The target was an ABM domain-containing protein from Chloroflexota: MSEPIIFITTSQIEAGALDKCKDAFFKSVEFLEANGPQLLAAVCVDENELRAHSIQVHQDSESILAHWQLSDPYMRDVMQYLTTTRVDFYGQPNESVMEGMRRLSSQGTVISVTPRLVGFIRLSDKQ

The starting design was a 71-residue minibinder: SRFLFNEQLIARIERNIPRQYRELMEEVERDSGGGEPTEDGRRRIEHFREFLANFAKFVAKFERKKREEEQ

Predicted structure:
Amino acid sequence: MSEPIIFITTSQIEAGALDKCKDAFFKSVEFLEANGPQLLAAVCVDENELRAHSIQVHQDSESILAHWQLSDPYMRDVMQYLTTTRVDFYGQPNESVMEGMRRLSSQGTVISVTPRLVGFIRLSDKQ
Amino acid sequence: SRFLFNEQLIARIERNIPRQYRELMEEVERDSGGGEPTEDGRRRIEHFREFLANFAKFVAKFERKKREEEQ
């Protein structure tokens, strides 16, 4: 199995759009739980700063590409209420993922990649 | 096997499509009060159709790759 990749998308929510943005996030996460390839998806919102962090863990770059292919209409629905300011990768995305991110970088989105040093995932330890 | 993850994903999506469609249409009907869908309802239906088309393309690509590697 490839090394997992984490990415965190940071976005500014448009003034006056907080409730609509939250509703769109709820619907998108329900969609991702049913249809998405990621191991983890969470959306965290600072309502005072109108800042959102969308956190995803994928088993590899192909999972990220599948996510983009399958989720595009739902991601577009959320994006009408916010502007993405940065995407931070932890791990090493492949060239196909990085090509997609370069398009966003050319539009002013900050892209960072920090390769993994060490880590593990323990999602459940039920007895 | 490297195909098992995608096979499990595809199966999960296929199982969830009827429920997702049912829930979508119920919400659209509720929002319109039983009449013609609202503009928002029509957009949501279009998004679901687009998802289904993208899913069909994803499955076709996966099946093609699987056949090529099983030759």
């Amino acid at each position: 199995m490839s090394e997992p990749i984490i990415f965190i998308t940071t976005s500014q929510i448009e003034a006056g759009a907080l409730d609509k943005c939250k509703d769109a996030f709820f619907k998108s996460v329900e969609f991702l739980e049913a249809n998405g390839p990621q191991l983890l998806a969470a959306v965290c919102v600072d309502e005072n700063e109108l800042r959102a962090h969308s956190i995803q863990v994928h088993q590899d770059s192909e999972s990220i590409l599948a996510h983009w292919q399958l989720s595009d209409p739902y991601m577009r629905d959320v994006m009408q209420y916010l502007t993405t300011t940065r995407v931070d990768f932890y791990g090493q995305p492949n060239e196909s993922v990085m090509e997609g991110m370069r398009r966003l970088s050319s539009q002013g989105t900050v892209i960072s990649v920090t390769p993994r040093l060490v880590g593990f995932i323990r999602l459940s330890d039920k007895q | 096997s490297r195909f098992l993850f995608n096979e499990q994903l595809i199966a999960r999506i296929e199982r969830n499509i009827p429920r997702q469609y049912r829930e979508l249409m119920e919400e659209v009907e509720r929002d319109s009060g039983g009449g013609e869908p609202t503009e928002d309802g029509r957009r949501r239906i279009e998004h679901f159709r687009e998802f289904l088309a993208n899913f069909a393309k994803f499955v076709a690509k996966f099946e093609r790759k699987k056949r090529e590697e099983e030759q």

The site lay mainly on target helices and their adjoining loops. From the binder's first helix, Arg12, Asn16 and Gln20 hydrogen-bonded to the target's Glu33 to Gly36 stretch. From its second, Phe51, Phe55 and Phe58 gathered around target Leu70, while Glu50 paired with target Arg76. All structures and the direction of every binding change came from computation, and none was checked by experiment.

With R12F, R43D and H47N, the first candidate's interface was predicted to be far less stable. Binder Arg12 had bonded to the backbone of target Glu33, Ala34 and Gly36, Arg43 had grazed target Asp77, and His47 had rested on target Pro73 and Asp77. Phenylalanine cannot supply arginine's hydrogen bonds, but the candidate could not be placed reliably, so the cause remained uncertain.

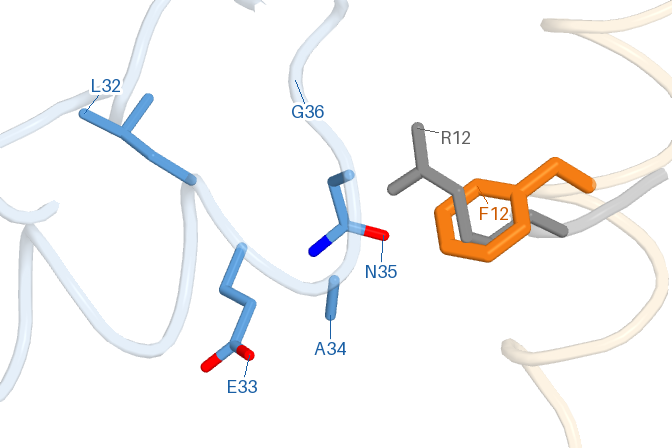
R12F beside target Leu32 to Gly36, with the old side chain gray, the new one orange and target residues blue. Dashes in these pictures mark polar contacts in a single prediction; the discussion ignores those that don't recur across predictions.

The predicted outcome of F3Y, F5T and E27D for target engagement was an improvement. Where Phe3 had made no steady contact, Tyr3 lay against target Leu39 and Leu123 and bonded through its backbone to target Gln59. Binder Arg2 also reached target Gln59 and Asp60, and binder Leu4 met target Pro37. A better-seated N-terminal loop apparently outweighed the losses: Phe5's packing on target Pro37 and Gln59, Glu27's salt bridge to target Lys27, and Arg12's bonds to target Glu33 and Ala34. This candidate became the baseline, the design on which further substitutions were made.

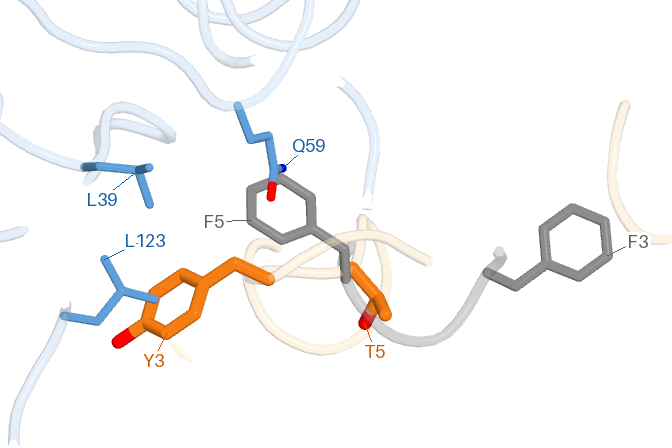
F3Y and F5T with target Leu39, Gln59 and Leu123, the old binder overlaid on the new pose.

The Y3N and R12Y variant lost much of its predicted affinity. Asn3 only brushed target Leu39 and Gln59, and its binder neighbours Arg2 and Leu4 lost packing. Tyr12 leaned on target Ala34 in place of the bond to target Gly36. Asparagine was probably too small and polar for the leucine patch, though either substitution could have contributed.

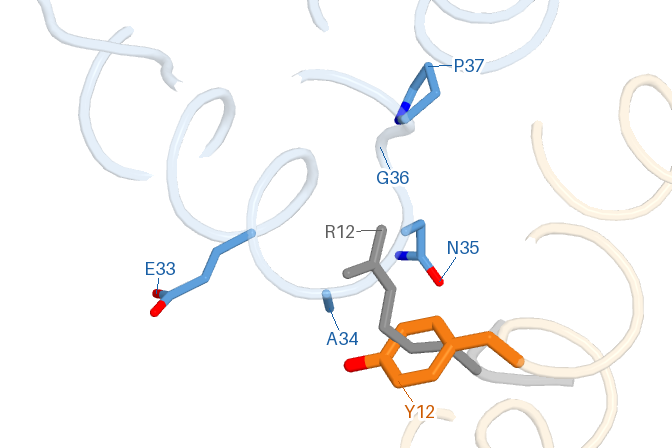
R12Y beside target Glu33 to Pro37.

With S1T, R2K and R12E, computed affinity for the target decreased. Ser1 had had little contact to lose, but Lys2, although still positive, kept neither Arg2's salt bridge to target Asp60 nor its packing on target Gln59. Glu12, which cannot donate a hydrogen bond as arginine does, lost the link to target Gly36 and only skimmed target Ala34.

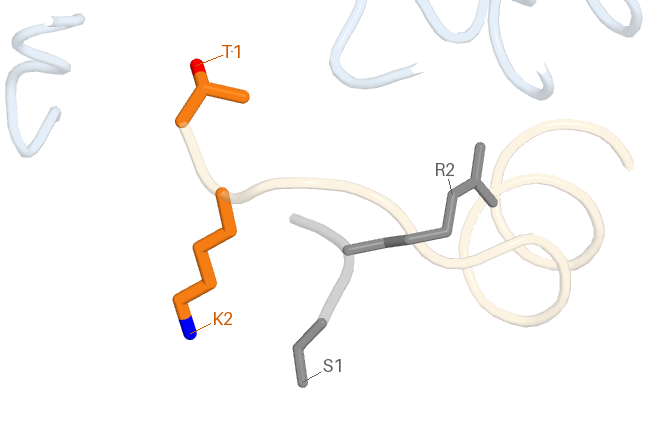
R2K and S1T, the old binder overlaid on the new pose, with no target residue near enough to draw.

After I13V, R43K and F58L, the modelled interface was less stable. Val13 still touched target Asn35, and Leu58 still met target Ala66, Gln69 and Leu70, though the smaller side chains may have covered them less fully. The clearest loss was binder Arg43's salt bridge to target Asp77, which lysine did not reproduce.

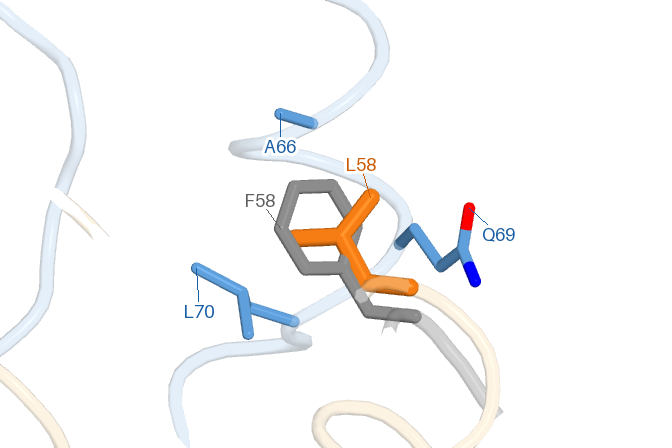
F58L against target Ala66, Gln69 and Leu70.

N16F, E50Q and N54Q brought a large loss in predicted engagement. Binder Asn16 and Asn54 had bonded to the target backbone at Ala34 and Gln69, and Glu50 had paired with target Arg76. Removing a hydrogen-bonding amide and a negative charge may have been costly, but no trustworthy arrangement of the complex emerged to show it.

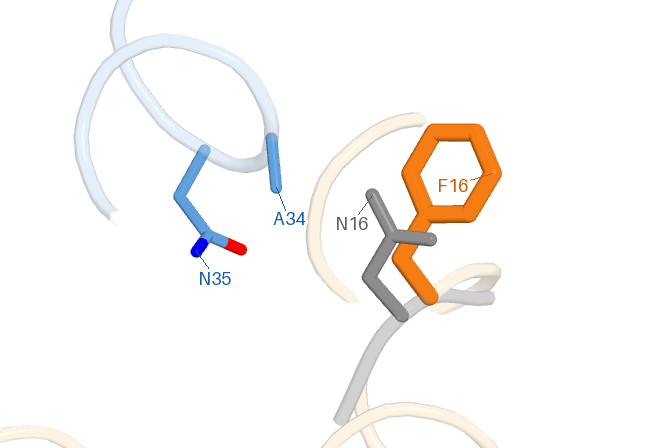
N16F beside target Ala34 and Asn35.

The candidate carrying R2Y, E50A and F58I was expected to lose considerable affinity. The salt bridges to target Asp60 and Arg76 disappeared, as did binder Tyr3's backbone bond to target Gln59. Ala50 and Ile58 kept the same packing partners as before, so the polar losses seemed the likelier cause. Extra packing by Tyr3 and a new pairing of binder Lys61 with target Glu62 did not compensate.

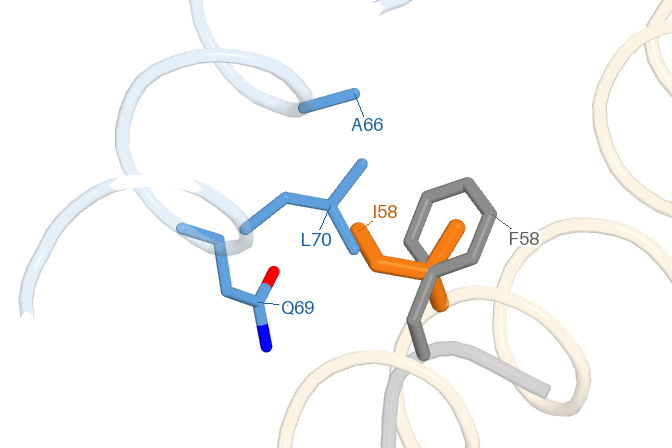
F58I against target Ala66, Gln69 and Leu70.

The predicted affinity of the R2E and L4F variant fell. Phe4 kept the backbone bond to target Gln59 but moved its packing from target Pro37 to Leu39. Glu2 lost Arg2's contacts with target Gln59 and Asp60. An acid is a poor partner for aspartate, which could explain the decline, although the two substitutions were not separated.

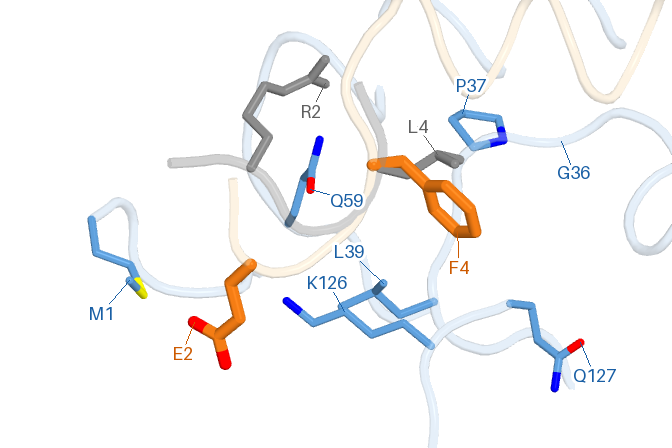
L4F and R2E with target residues including Pro37, Leu39 and Gln59.

The interface after L4K, I13Q and F55L was computed to be much less stable. Gln13 added a bond to the backbone of target Asn35, and Leu55 stayed on target Leu70. Lys4, however, lost hold of target Pro37 and Gln59, while binder Arg2 lost its contacts and Tyr3 left target Leu39. This suggested that a charge in place of Leu4 had loosened the loop.

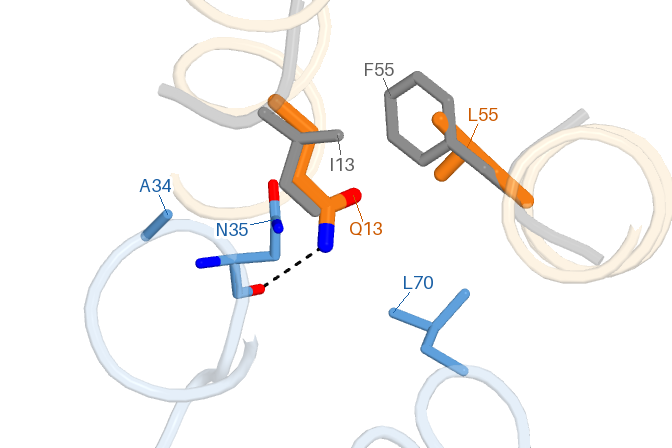
I13Q and F55L with target Ala34, Asn35 and Leu70.

H47N and K57E brought an improvement in predicted engagement. His47 had lain on target Pro73 and Asp77, whereas Asn47 lay on Pro73 and Tyr74, and binder Tyr3 gained contact with target Met1. Position 57 only grazed target Gln69 before and after. The compact amide may have fitted better here, though the charge reversal could also have mattered, and H47N had not rescued the first candidate. Both substitutions entered the baseline.

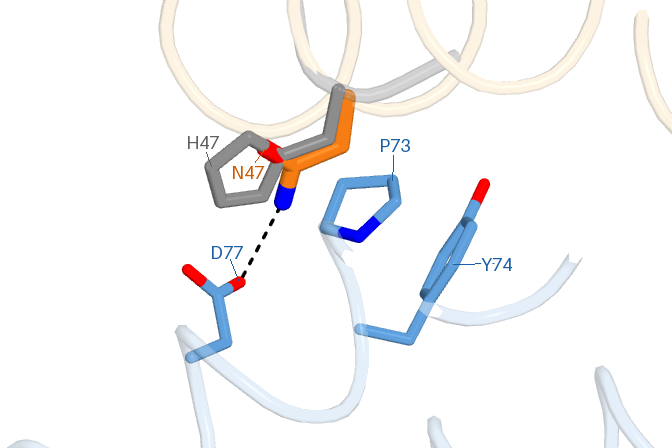
H47N beside target Pro73, Tyr74 and Asp77.

Against this new baseline, the R43K, N54T and E57D variant lost predicted affinity. Lys43 again failed to keep the salt bridge to target Asp77. Thr54 bonded to the target backbone at Ser71 instead of Gln69, Asp57 made no lasting contact, and binder Asn47 left target Tyr74. Two declines involving R43K hinted that arginine's reach mattered, without isolating it.

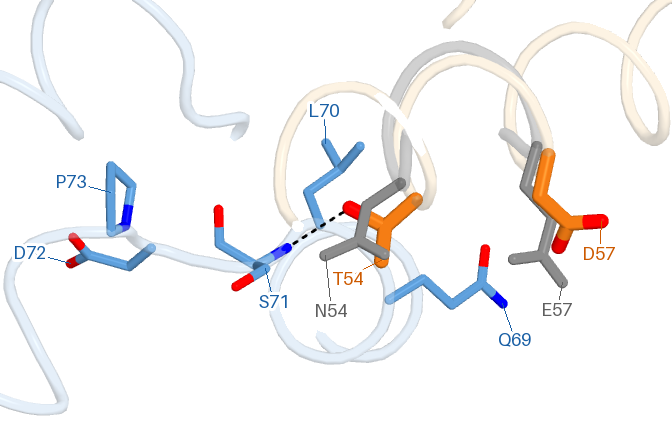
N54T and E57D beside target Gln69 to Pro73.

With Y21R, D27E and K65R, modelled affinity was roughly maintained. Binder positions 21 and 27 had no steady target contact before or after. Arg65 formed a new salt bridge to target Glu62 with no evident benefit, perhaps because water competes well for such peripheral charges. The baseline was kept.

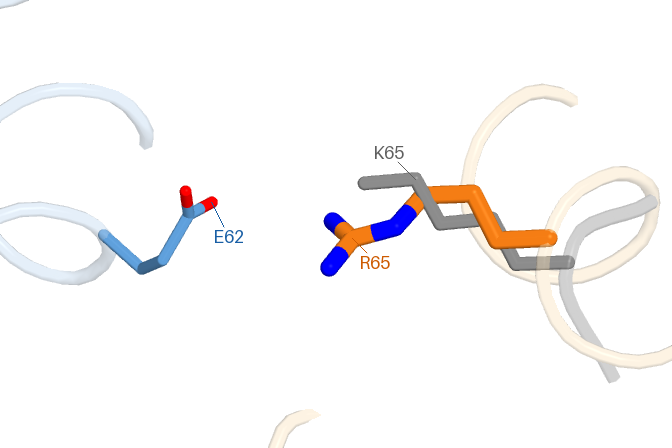
K65R beside target Glu62.

N16Q and Q20H left the predicted interface far less stable. Gln16 still bonded to the backbone of target Ala34, and His20 to target Asn35, but binder Phe51 lost its packing on that asparagine. The larger side chains may have disturbed a close fit, although the contacts did not account for so large a drop.

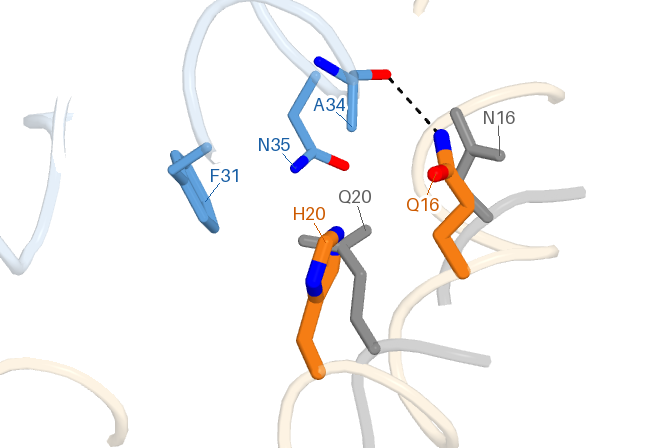
Q20H and N16Q with target Phe31, Ala34 and Asn35.

The computed outcome of N47H and F58Y was a loss of engagement. His47 returned from target Tyr74 to Asp77, and binder Tyr3 lost target Met1, undoing the contact changes seen with H47N. Tyr58 kept phenylalanine's partners. This fitted a preference for Asn47, though the added hydroxyl at position 58 could have shared the cost.

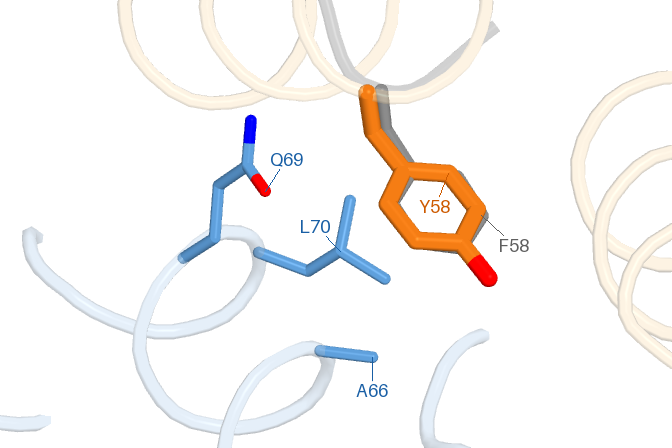
F58Y against target Ala66, Gln69 and Leu70.

The Q20T, N54Y and E57L candidate lost a great deal of modelled affinity. None of the new side chains held a steady contact, the hydrogen bonds to target Asn35 and Gln69 were gone, and the binder shifted on the target. Threonine was plausibly too short to stand in for Gln20, and tyrosine too bulky for Asn54's place.

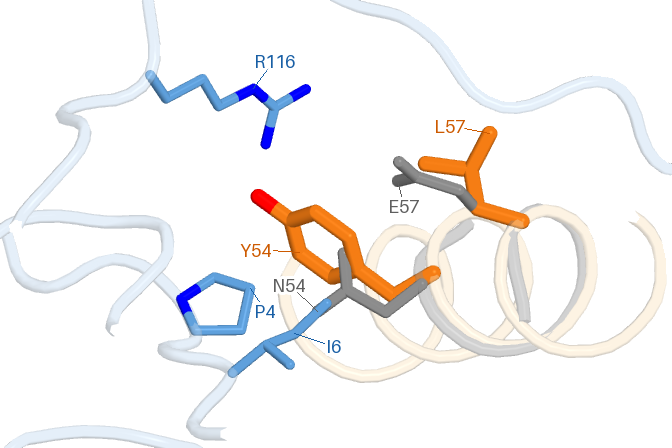
N54Y and E57L with target Pro4, Ile6 and Arg116, the old binder overlaid on the new pose.

Expected affinity decreased sharply with N16D and E50P. Asp16, lacking asparagine's hydrogen-bond donor, lost the link to the backbone of target Ala34. Pro50 still touched target Pro73 but could not pair with target Arg76, and it may also have distorted the binder's second helix.

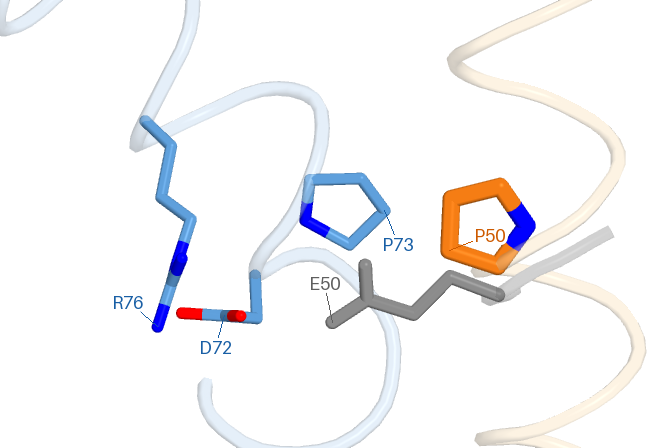
E50P beside target Asp72, Pro73 and Arg76.

After Y3I, E50Q and F51L, the interface was predicted to be markedly less stable. Ile3 kept most of Tyr3's contacts but lost the packing and hydrogen bond to target Gln127. Neutral Gln50 lost target Pro73 and Arg76. Leu51 kept target Phe31 and reached Pro73, but gave up Asn35 and Leu70. Any of these losses could have contributed.

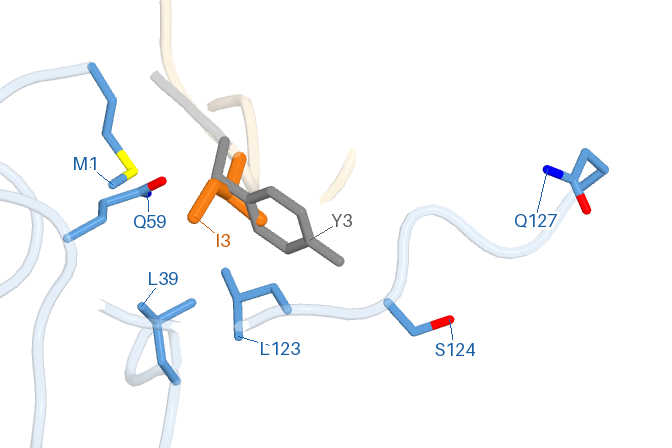
Y3I with target residues including Met1, Leu39, Gln59, Leu123 and Gln127.

The best design combined F3Y, F5T and E27D with H47N and K57E, and was predicted to bind far better than the start: SRYLTNEQLIARIERNIPRQYRELMEDVERDSGGGEPTEDGRRRIENFREFLANFAEFVAKFERKKREEEQ

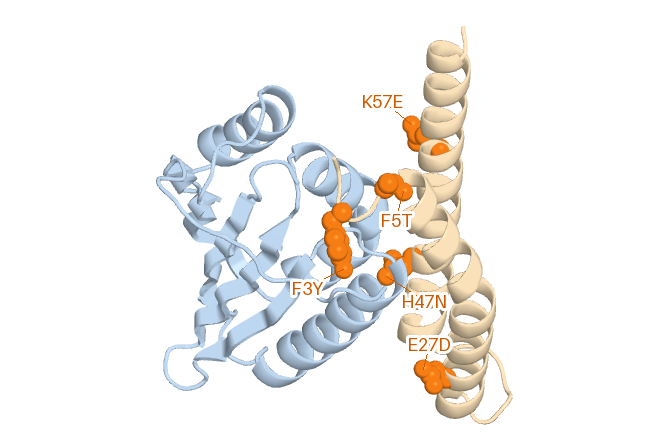
The final complex, with the target pale blue, the binder pale orange and side chains that differ from the start as orange spheres.

The predictions favored a binder that held three parts of this target, although substitutions always came in groups and each positional preference was an inference. In the N-terminal loop, they favored arginine at position 2 for target Asp60, tyrosine at 3 for target Leu39, Leu123 and Gln127, and leucine at 4 for target Pro37, with the loop's backbone bonded to target Gln59. On the first helix, they favored hydrogen-bond donors of the original length and shape: Arg12, Asn16 and Gln20, facing target Ala34 to Gly36.

On the second helix, they favored phenylalanines at 51, 55 and 58 around target Leu70, small amides at 47 and 54, and Arg43 and Glu50 opposite target Asp77 and Arg76. They weighed against candidates that put lysine in place of Arg2 or Arg43, removed the charge of Glu50, shrank these aromatic side chains or replaced the first helix's donors, even with close chemical relatives.